The target is a bacterial GON domain-containing protein: MNYELEKKYHISYCGSYCHICDWHTGKIRKTFQLASDMIDNLALKKQIGNKLDIERFKEGLRNLANSSICPGCKAEAGVRKPDEDRCRIRQCCYNKNFDLCNECSDFPCETLKSNPGVIKFRCIENLQEIKQKGLREWIDRQWKNYVTEPIEQ

The starting design is a 90-residue minibinder: GVKEKLREVAAEILADEELKKKIAEEEEKFEEFIENENVKVAFRSFVKGLKEGDPELAKVTIDWAERNLTKDELEKFLEVLKEAVKALGN

The two are predicted to dock like this:
Amino acid sequence: MNYELEKKYHISYCGSYCHICDWHTGKIRKTFQLASDMIDNLALKKQIGNKLDIERFKEGLRNLANSSICPGCKAEAGVRKPDEDRCRIRQCCYNKNFDLCNECSDFPCETLKSNPGVIKFRCIENLQEIKQKGLREWIDRQWKNYVTEPIEQ
Amino acid sequence: GVKEKLREVAAEILADEELKKKIAEEEEKFEEFIENENVKVAFRSFVKGLKEGDPELAKVTIDWAERNLTKDELEKFLEVLKEAVKALGN
């Protein structure tokens, strides 16, 4: 594995690993496509009766199966006009030519600390662990404990 | 299949410095005719690799697209790249 390329393309600026992100790996869309394909109105009605509106549920599965997916922050950085880019963290790092926010002397800044996604996905902790334990150790642990292969159908 | 053809077209573009430059300059023209948002994202990310002289980003984008786009989306992405080569290639 080329660890510096993994950092450059597959670790988000804020500290999430793209290979474990269900929106990046296609797991969301593939999972709900599989669920949508498995729905058989006859078989499902037999198993759960009328407690579920099958047509509405199937519509929701189709919406998730056709949802937007993320190519990674490094692929999207600098692609859109500043007022069209949803992620201020990405814009900041791109303009400063950082690969990760932990390269900034202000890390962890208020923009990171206040971002709900950064908090939810423990991104600051990830970036701290990368600095403390090293890039290779952190990536290897992600692959050992969290990275899963997409299901092919 | 579509994945193999996509790799071939991408490799053709990446091997041709003049074609890369022309596609990068005309990006918005081709993007404007892409209706699928995931195909737009794939195209934009691929062209970013061309614009920044980053062939690894372009290759990473193709790999990502092959794993994450549906067959219909991949066919549209391939179609856009083929149209770019046809319109701007010599």
């Amino acid at each position: 594995m080329n660890y510096e390329l993994e950092k450059k393309y597959h670790i988000s600026y804020c500290g999430s690993y793209c290979h474990i992100c269900d929106w990046h790996t296609g797991k969301i869309r593939k999972t709900f496509q599989l669920a949508s394909d498995m729905i058989d109105n006859l078989a499902l009605k037999k198993q759960i009766g009328n407690k579920l509106d099958i047509e509405r549920f199937k519509e929701g599965l189709r919406n998730l199966a056709n949802s937007s997916i993320c190519p990674g922050c490094k692929a999207e950085a600098g692609v859109r006009k500043p007022d069209e880019d949803r992620c201020r963290i990405r814009q900041c790092c791109y303009n400063k030519n950082f690969d990760l926010c932990n390269e900034c002397s202000d890390f962890p800044c208020e923009t990171l600390k206040s971002n709900p996604g950064v908090i939810k996905f423990r991104c600051i902790e990830n970036l701290q662990e990368i600095k403390q334990k090293g890039l290779r150790e952190w990536i290897d642990r992600q692959w050992k404990n969290y990275v899963t292969e997409p299901i092919e159908q | 299949g579509v994945k193999e053809k996509l790799r071939e077209v991408a490799a053709e573009i990446l091997a041709d410095e003049e074609l890369k430059k022309k596609i990068a300059e005309e990006e918005e023209k081709f993007e404007e005719f892409i209706e699928n948002e995931n195909v737009k994202v794939a195209f934009r990310s691929f062209v970013k690799g061309l614009k920044e002289g980053d062939p690894e980003l372009a290759k990473v984008t193709i790999d990502w697209a092959e794993r994450n786009l549906t067959k219909d989306e991949l066919e549209k992405f391939l179609e856009v790249l083929k149209e770019a080569v046809k319109a701007l290639g010599n």

The binder's third helix lies along the target's stretch from Ser67 to Arg80, while its fourth helix covers target Tyr9 and reaches toward His24. Every structure and binding effect here comes from calculation, with no measurement behind it. Each variant is built on the best design so far, the incumbent, and compared with it.

The first swap puts isoleucine in place of binder Val60, which rests against target Tyr9. It is computed to be favorable, and Ile60 is carried forward. The partner is still Tyr9, and the extra carbon probably fills the space beside the ring a little more fully.

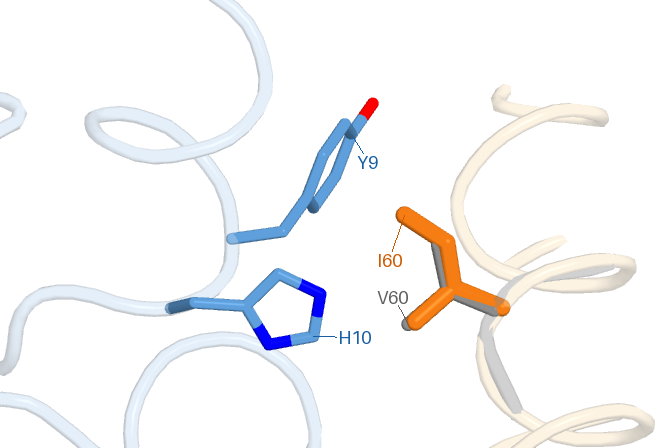
Position 60 goes from valine to isoleucine near target Tyr9 and His10, with the old side chain gray, the new one orange and target residues blue. Dashes in these pictures mark polar contacts in a single prediction; only those that persist from model to model count as bonds in the text.

Next comes alanine in place of binder Glu52, which hydrogen-bonds to target Tyr94. This variant is predicted to bind much more weakly. Ala52 makes no lasting contact, and a new salt bridge from binder Asp54 to target Lys8 does not compensate. The carboxylate's bond to the tyrosine appears valuable.

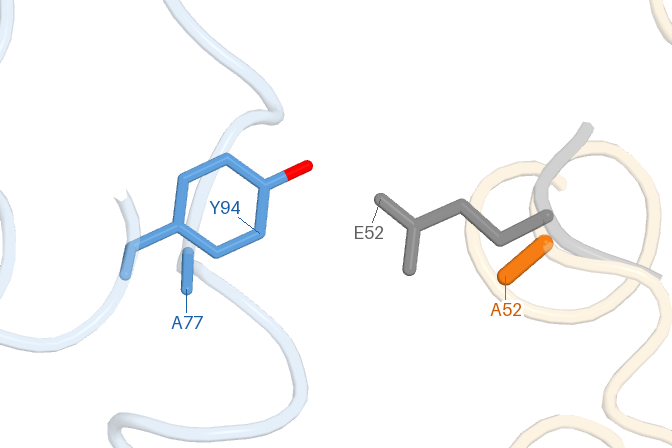
Alanine replaces Glu52, with target Ala77 and Tyr94.

Binder Ser45 touches target Ala75 and hydrogen-bonds to its backbone. Phenylalanine in its place is computed to be strongly unfavorable. The ring still meets Ala75, but that bond is gone, as is the one from binder Glu52 to target Tyr94. A bulky group here may push the surfaces apart.

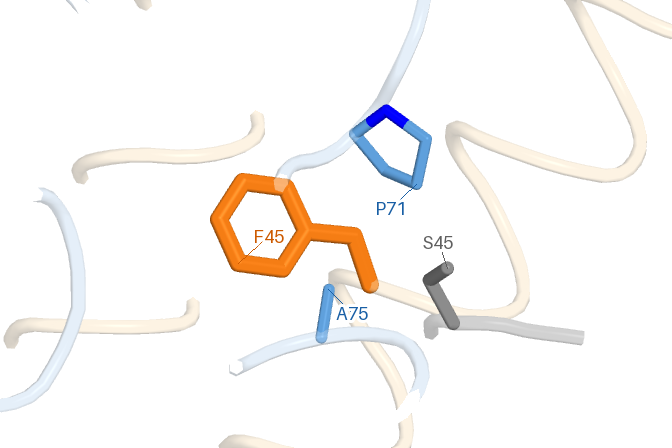
Phenylalanine replaces Ser45, with target Pro71 and Ala75.

With phenylalanine in place of binder Glu56, which lies against target Leu5 and Tyr9, the design is predicted to bind more weakly. The ring touches the same residues, so the contacts leave the loss unexplained.

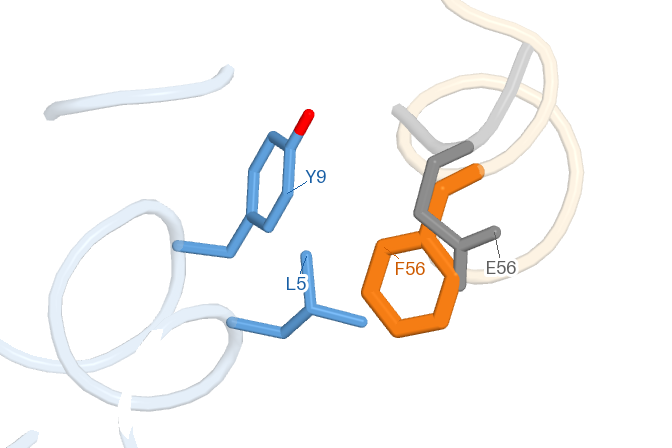
Phenylalanine replaces Glu56, with target Leu5 and Tyr9.

Another variant has tyrosine in place of binder Val41, which sits against target Pro71. The swap is computed to be highly unfavorable. Tyr41 leaves the proline to touch and hydrogen-bond with target Arg80, and binder Asn38 loses its bond to target Ser67. The space beside Pro71 seems too tight for a ring.

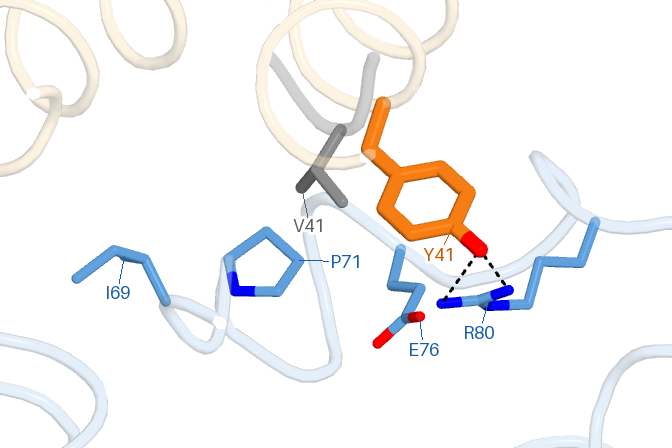
Tyrosine replaces Val41, with target Ile69, Pro71, Glu76 and Arg80.

Binder Asp54, in the loop between the third and fourth helices, both touches and hydrogen-bonds to target Tyr9. With isoleucine in its place, the design is predicted to bind far more weakly. No reliable bound arrangement emerges, so new contacts cannot be described. Isoleucine cannot supply the side-chain bond, and it may also suit the loop poorly.

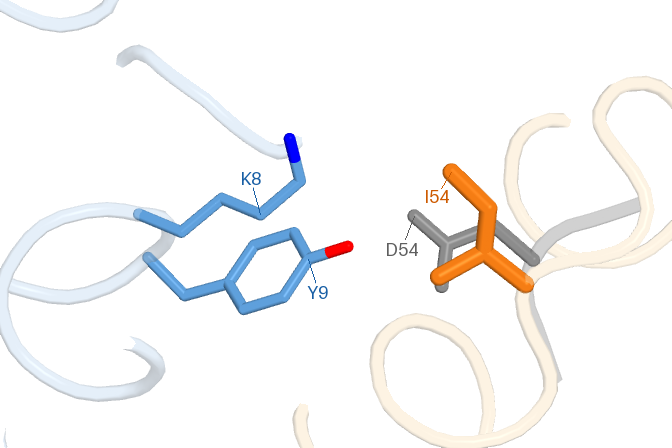
Isoleucine replaces Asp54, with target Lys8 and Tyr9.

Three swaps now come together: lysine in place of binder Arg44, and phenylalanine in place of both Leu69 and Glu73. Arg44 touches target Val79 near the like-charged Arg80, Leu69 grazes target Arg29 and Ile69, and Glu73 forms a salt bridge with Arg29. The set is computed to be strongly unfavorable. Lys44 stays on Val79, Phe69 meets target Ile69, and Phe73 meets target Asn66. The lost salt bridge is a plausible cause, though no swap is isolated.

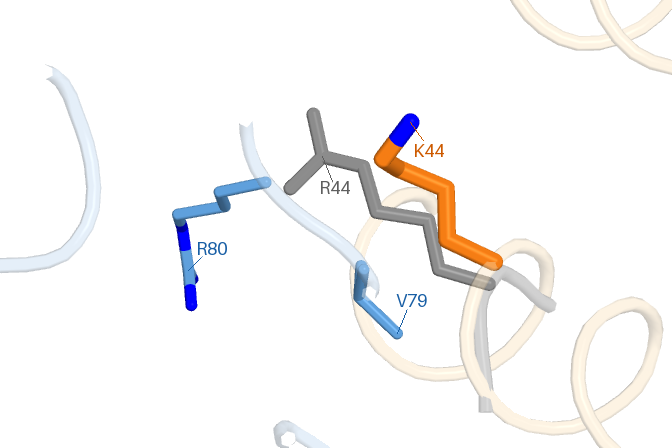
Lysine replaces Arg44, with target Val79 and Arg80.

Binder Leu57 nestles against target Tyr9 and Ala75. Phenylalanine in its place is computed to be unfavorable. It keeps both partners, but binder Ser45 and Trp64 lose their bonds to the backbone of target Ala75 and Cys70, respectively. The larger side chain probably unsettles its neighbors.

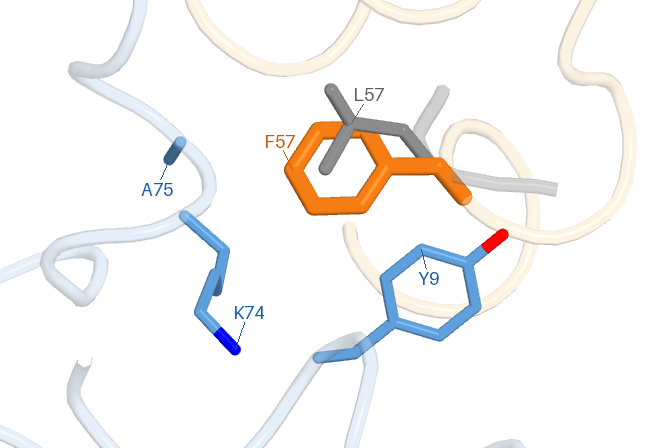
Phenylalanine replaces Leu57, with target Tyr9, Lys74 and Ala75.

The next swap is glutamate in place of binder Lys48, which hydrogen-bonds to the backbone of target Lys74 and Ala77 and touches Ala75 and Val79. The variant is predicted to bind much more weakly, and its position on the target is uncertain. Lysine can donate hydrogen bonds to backbone carbonyls, whereas a carboxylate would likely be repelled by them.

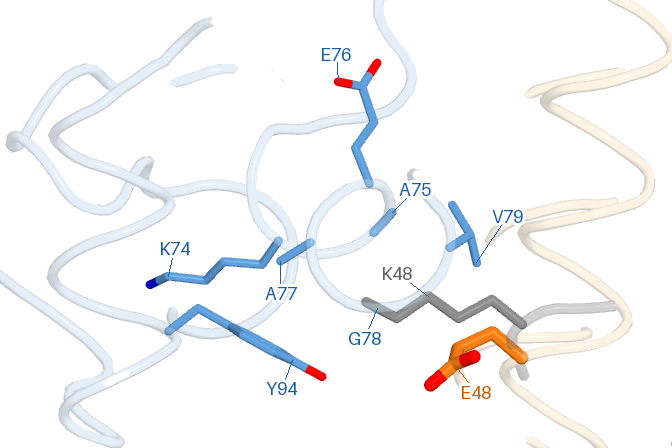
Glutamate replaces Lys48, with target residues Lys74 through Val79 and Tyr94.

Binder Trp64 hydrogen-bonds to the backbone of target His24 and Cys70, and touches both along with Ile69 and Pro71. With histidine in its place, the design is predicted to bind more tightly and becomes the incumbent. His64 keeps both bonds, while binder Val41 and Leu69 settle against target Ile69. The smaller ring may preserve the polar contacts while letting its neighbors approach.

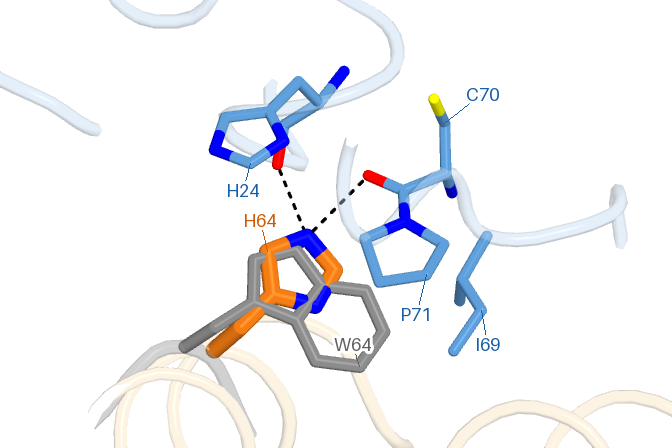
Histidine replaces Trp64, with target His24, Ile69, Cys70 and Pro71.

The following variant combines lysine in place of binder Glu8, threonine in place of Val41 and tyrosine in place of Thr70. Glu8 has no stable target contact, Val41 touches target Ile69 and Pro71, and Thr70 only brushes target Arg29. The combination is computed to be favorable, and all three swaps are kept. Lys8 stays clear of the target, and Thr41 retains valine's partners. Tyr70 hydrogen-bonds to the backbone of target Arg29 and Ala65 and lies against Arg29 and Gln33. That added reach could explain the gain, but the credit cannot be divided.

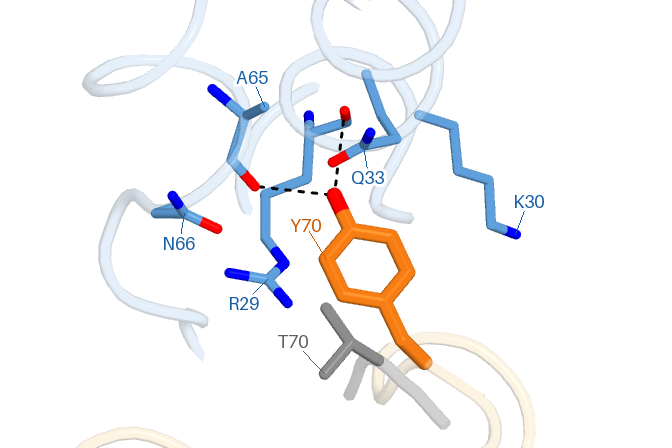
Tyrosine replaces Thr70, with target Arg29, Lys30, Gln33, Ala65 and Asn66.

Alanine in place of binder Ser45, the hydrogen-bond partner of target Ala75, is computed to be roughly neutral, and the incumbent stands. Ala45 gives up the bond and touches target Pro71. Set beside the phenylalanine result, this suggests that small size matters more here than the hydroxyl.

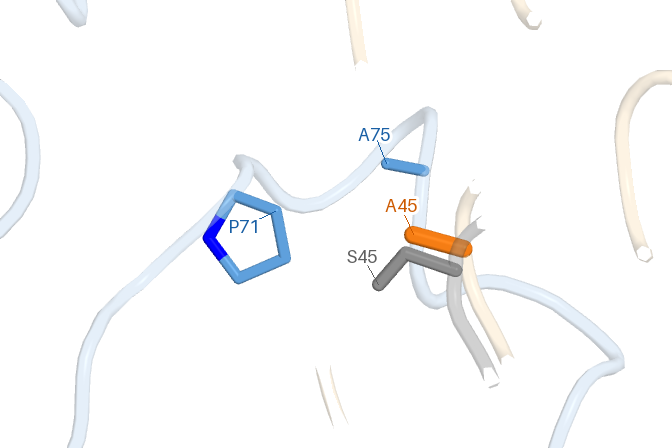
Alanine replaces Ser45, with target Pro71 and Ala75.

Phenylalanine in place of binder Leu57, still against target Tyr9 and Ala75, is now tried on the current incumbent. The variant is predicted to bind more weakly. The ring adds a contact with target Lys74, but binder Lys48 slips off target Glu76 and Ala77, and the Ser45 bond breaks again. Crowding fits both results.

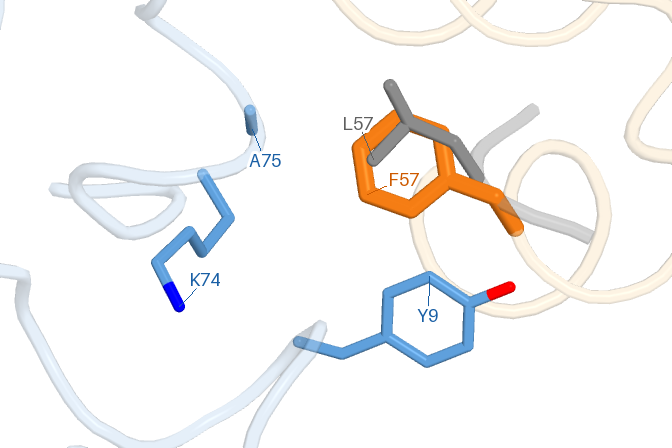
Phenylalanine replaces Leu57, with target Tyr9, Lys74 and Ala75.

Next are glutamate in place of binder Arg44, valine in place of Ile60 and phenylalanine in place of Asn68. Arg44 now just skims target Ala77, Ile60 touches target Tyr9, and Asn68 hydrogen-bonds to the backbone of target His24 and Gly26. Together the swaps are computed to be unfavorable, and the binder docks differently. Glu44 has no stable partner, Val60 meets target Trp143, and Phe68 lies on target Thr25, Gly26, Lys27 and Lys30. Losing the asparagine's bonds may contribute, but the shift obscures individual effects.

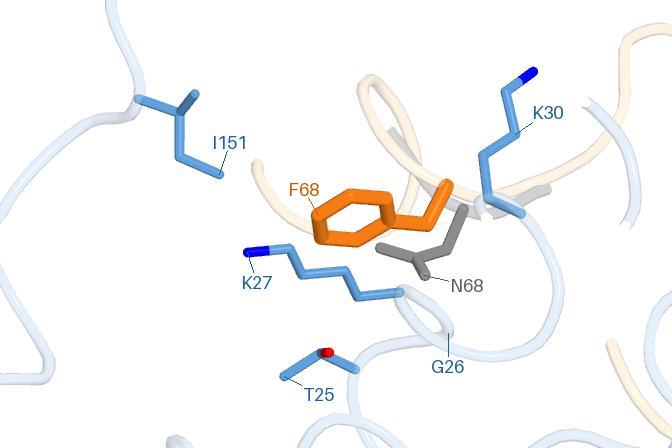
Phenylalanine replaces Asn68, with the old binder overlaid on the new pose near target Thr25, Gly26, Lys27, Lys30 and Ile151.

Binder Arg67 hydrogen-bonds through its backbone to target Lys30. Phenylalanine in its place is computed to be strongly unfavorable. That bond survives and the ring reaches target Thr25 and Pro150, while contacts along the binder's third helix rearrange. These changes do not clearly account for so large a loss.

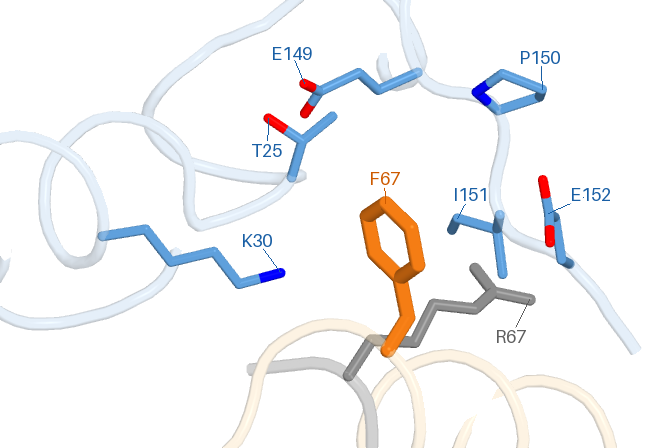
Phenylalanine replaces Arg67, with target Thr25, Lys30 and Glu149 through Glu152.

Binder Asn38 hydrogen-bonds to the backbone of target Ser67 and Ile69 and touches Ser68 and Ile69. With methionine in its place, the design is predicted to bind far more weakly. Only the Ser68 contact remains. This exposed loop backbone probably needs a partner like an amide, which can both donate and accept hydrogen bonds.

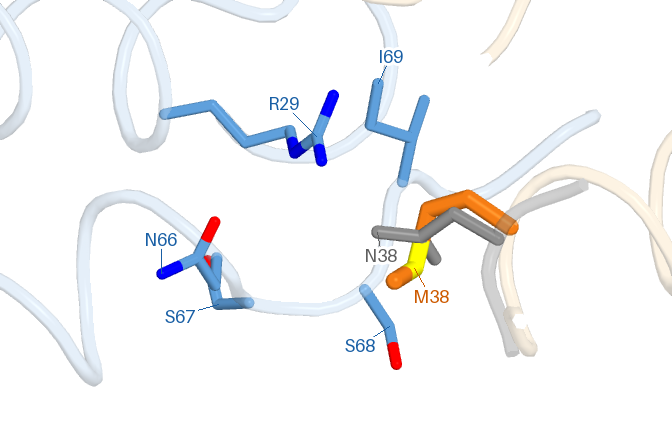
Methionine replaces Asn38, with target Arg29 and Asn66 through Ile69.

Another variant carries leucine in place of binder Ala42, valine in place of Ile60 and lysine in place of Glu83. Ala42 hardly reaches target Ile69, Ile60 rests on target Tyr9, and Glu83 has no regular partner. It is predicted to bind more weakly. Leu42 meets target Pro71, Val60 stays on Tyr9, and Lys83 remains unengaged. The result agrees with the earlier preference for isoleucine, though leucine's bulk could also contribute.

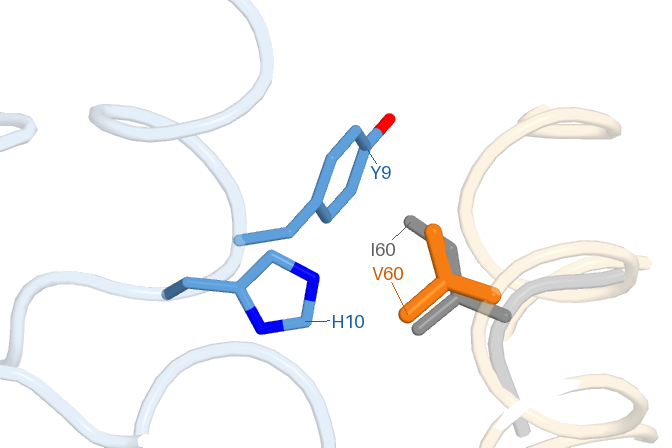
Valine replaces Ile60, with target Tyr9 and His10.

Then come alanine in place of binder Leu57, tryptophan in place of His64 and threonine in place of Tyr70. On the target, Leu57 touches Tyr9 and Ala75, His64 bonds to His24 and Cys70, and Tyr70 bonds to Arg29 and Ala65. The set is computed to be highly unfavorable. Ala57 loses Ala75, Trp64 keeps histidine's bonds, and Thr70 only grazes Arg29. Lost packing, the larger ring and the missing tyrosine bonds may all share the blame.

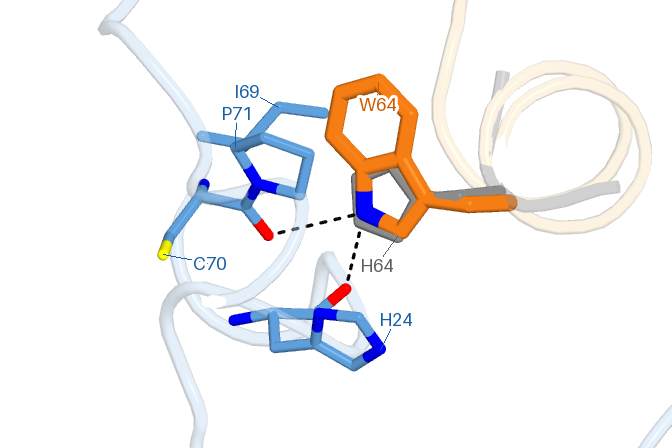
Tryptophan replaces His64, with target His24, Ile69, Cys70 and Pro71.

The best design overall carries Lys8, Thr41, Ile60, His64 and Tyr70. It has a confidently modelled interface and is predicted to bind much more tightly than the start: GVKEKLRKVAAEILADEELKKKIAEEEEKFEEFIENENVKTAFRSFVKGLKEGDPELAKITIDHAERNLYKDELEKFLEVLKEAVKALGN

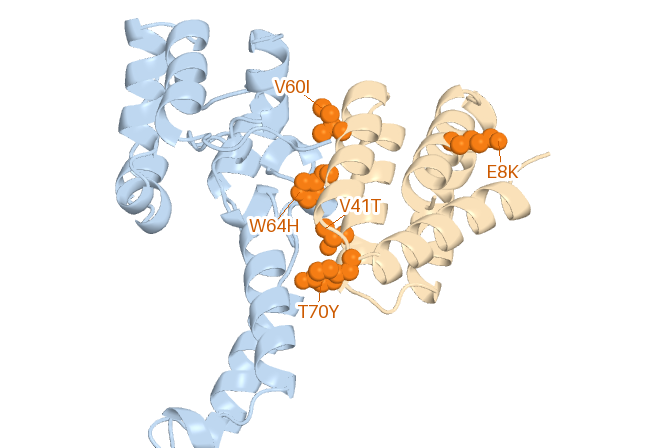
The final complex shows the target in pale blue, the binder in pale orange and side chains that differ from the start as orange spheres.

For this target, the predictions favor polar side chains that pair with exposed backbone: binder Asn38 at target Ser67 and Ile69, Lys48 at Lys74, and histidine over tryptophan at position 64, between His24 and Cys70. They also favor binder carboxylates beside target tyrosines, with Asp54 at Tyr9 and Glu52 at Tyr94, where it also reaches Arg80. Binder Asn68, Tyr70 and Glu73 look useful along the target's His24 to Gln33 stretch, although they were changed only in combination.

The favored packing uses binder Leu57 and Ile60 against target Tyr9, valine or threonine at position 41 beside Pro71, and serine or alanine at position 45. The swaps to avoid, by these predictions, are aromatic rings at binder positions 41, 45, 56, 57 and 67, a negative charge at 48, and nonpolar replacements at 38, 52 and 54.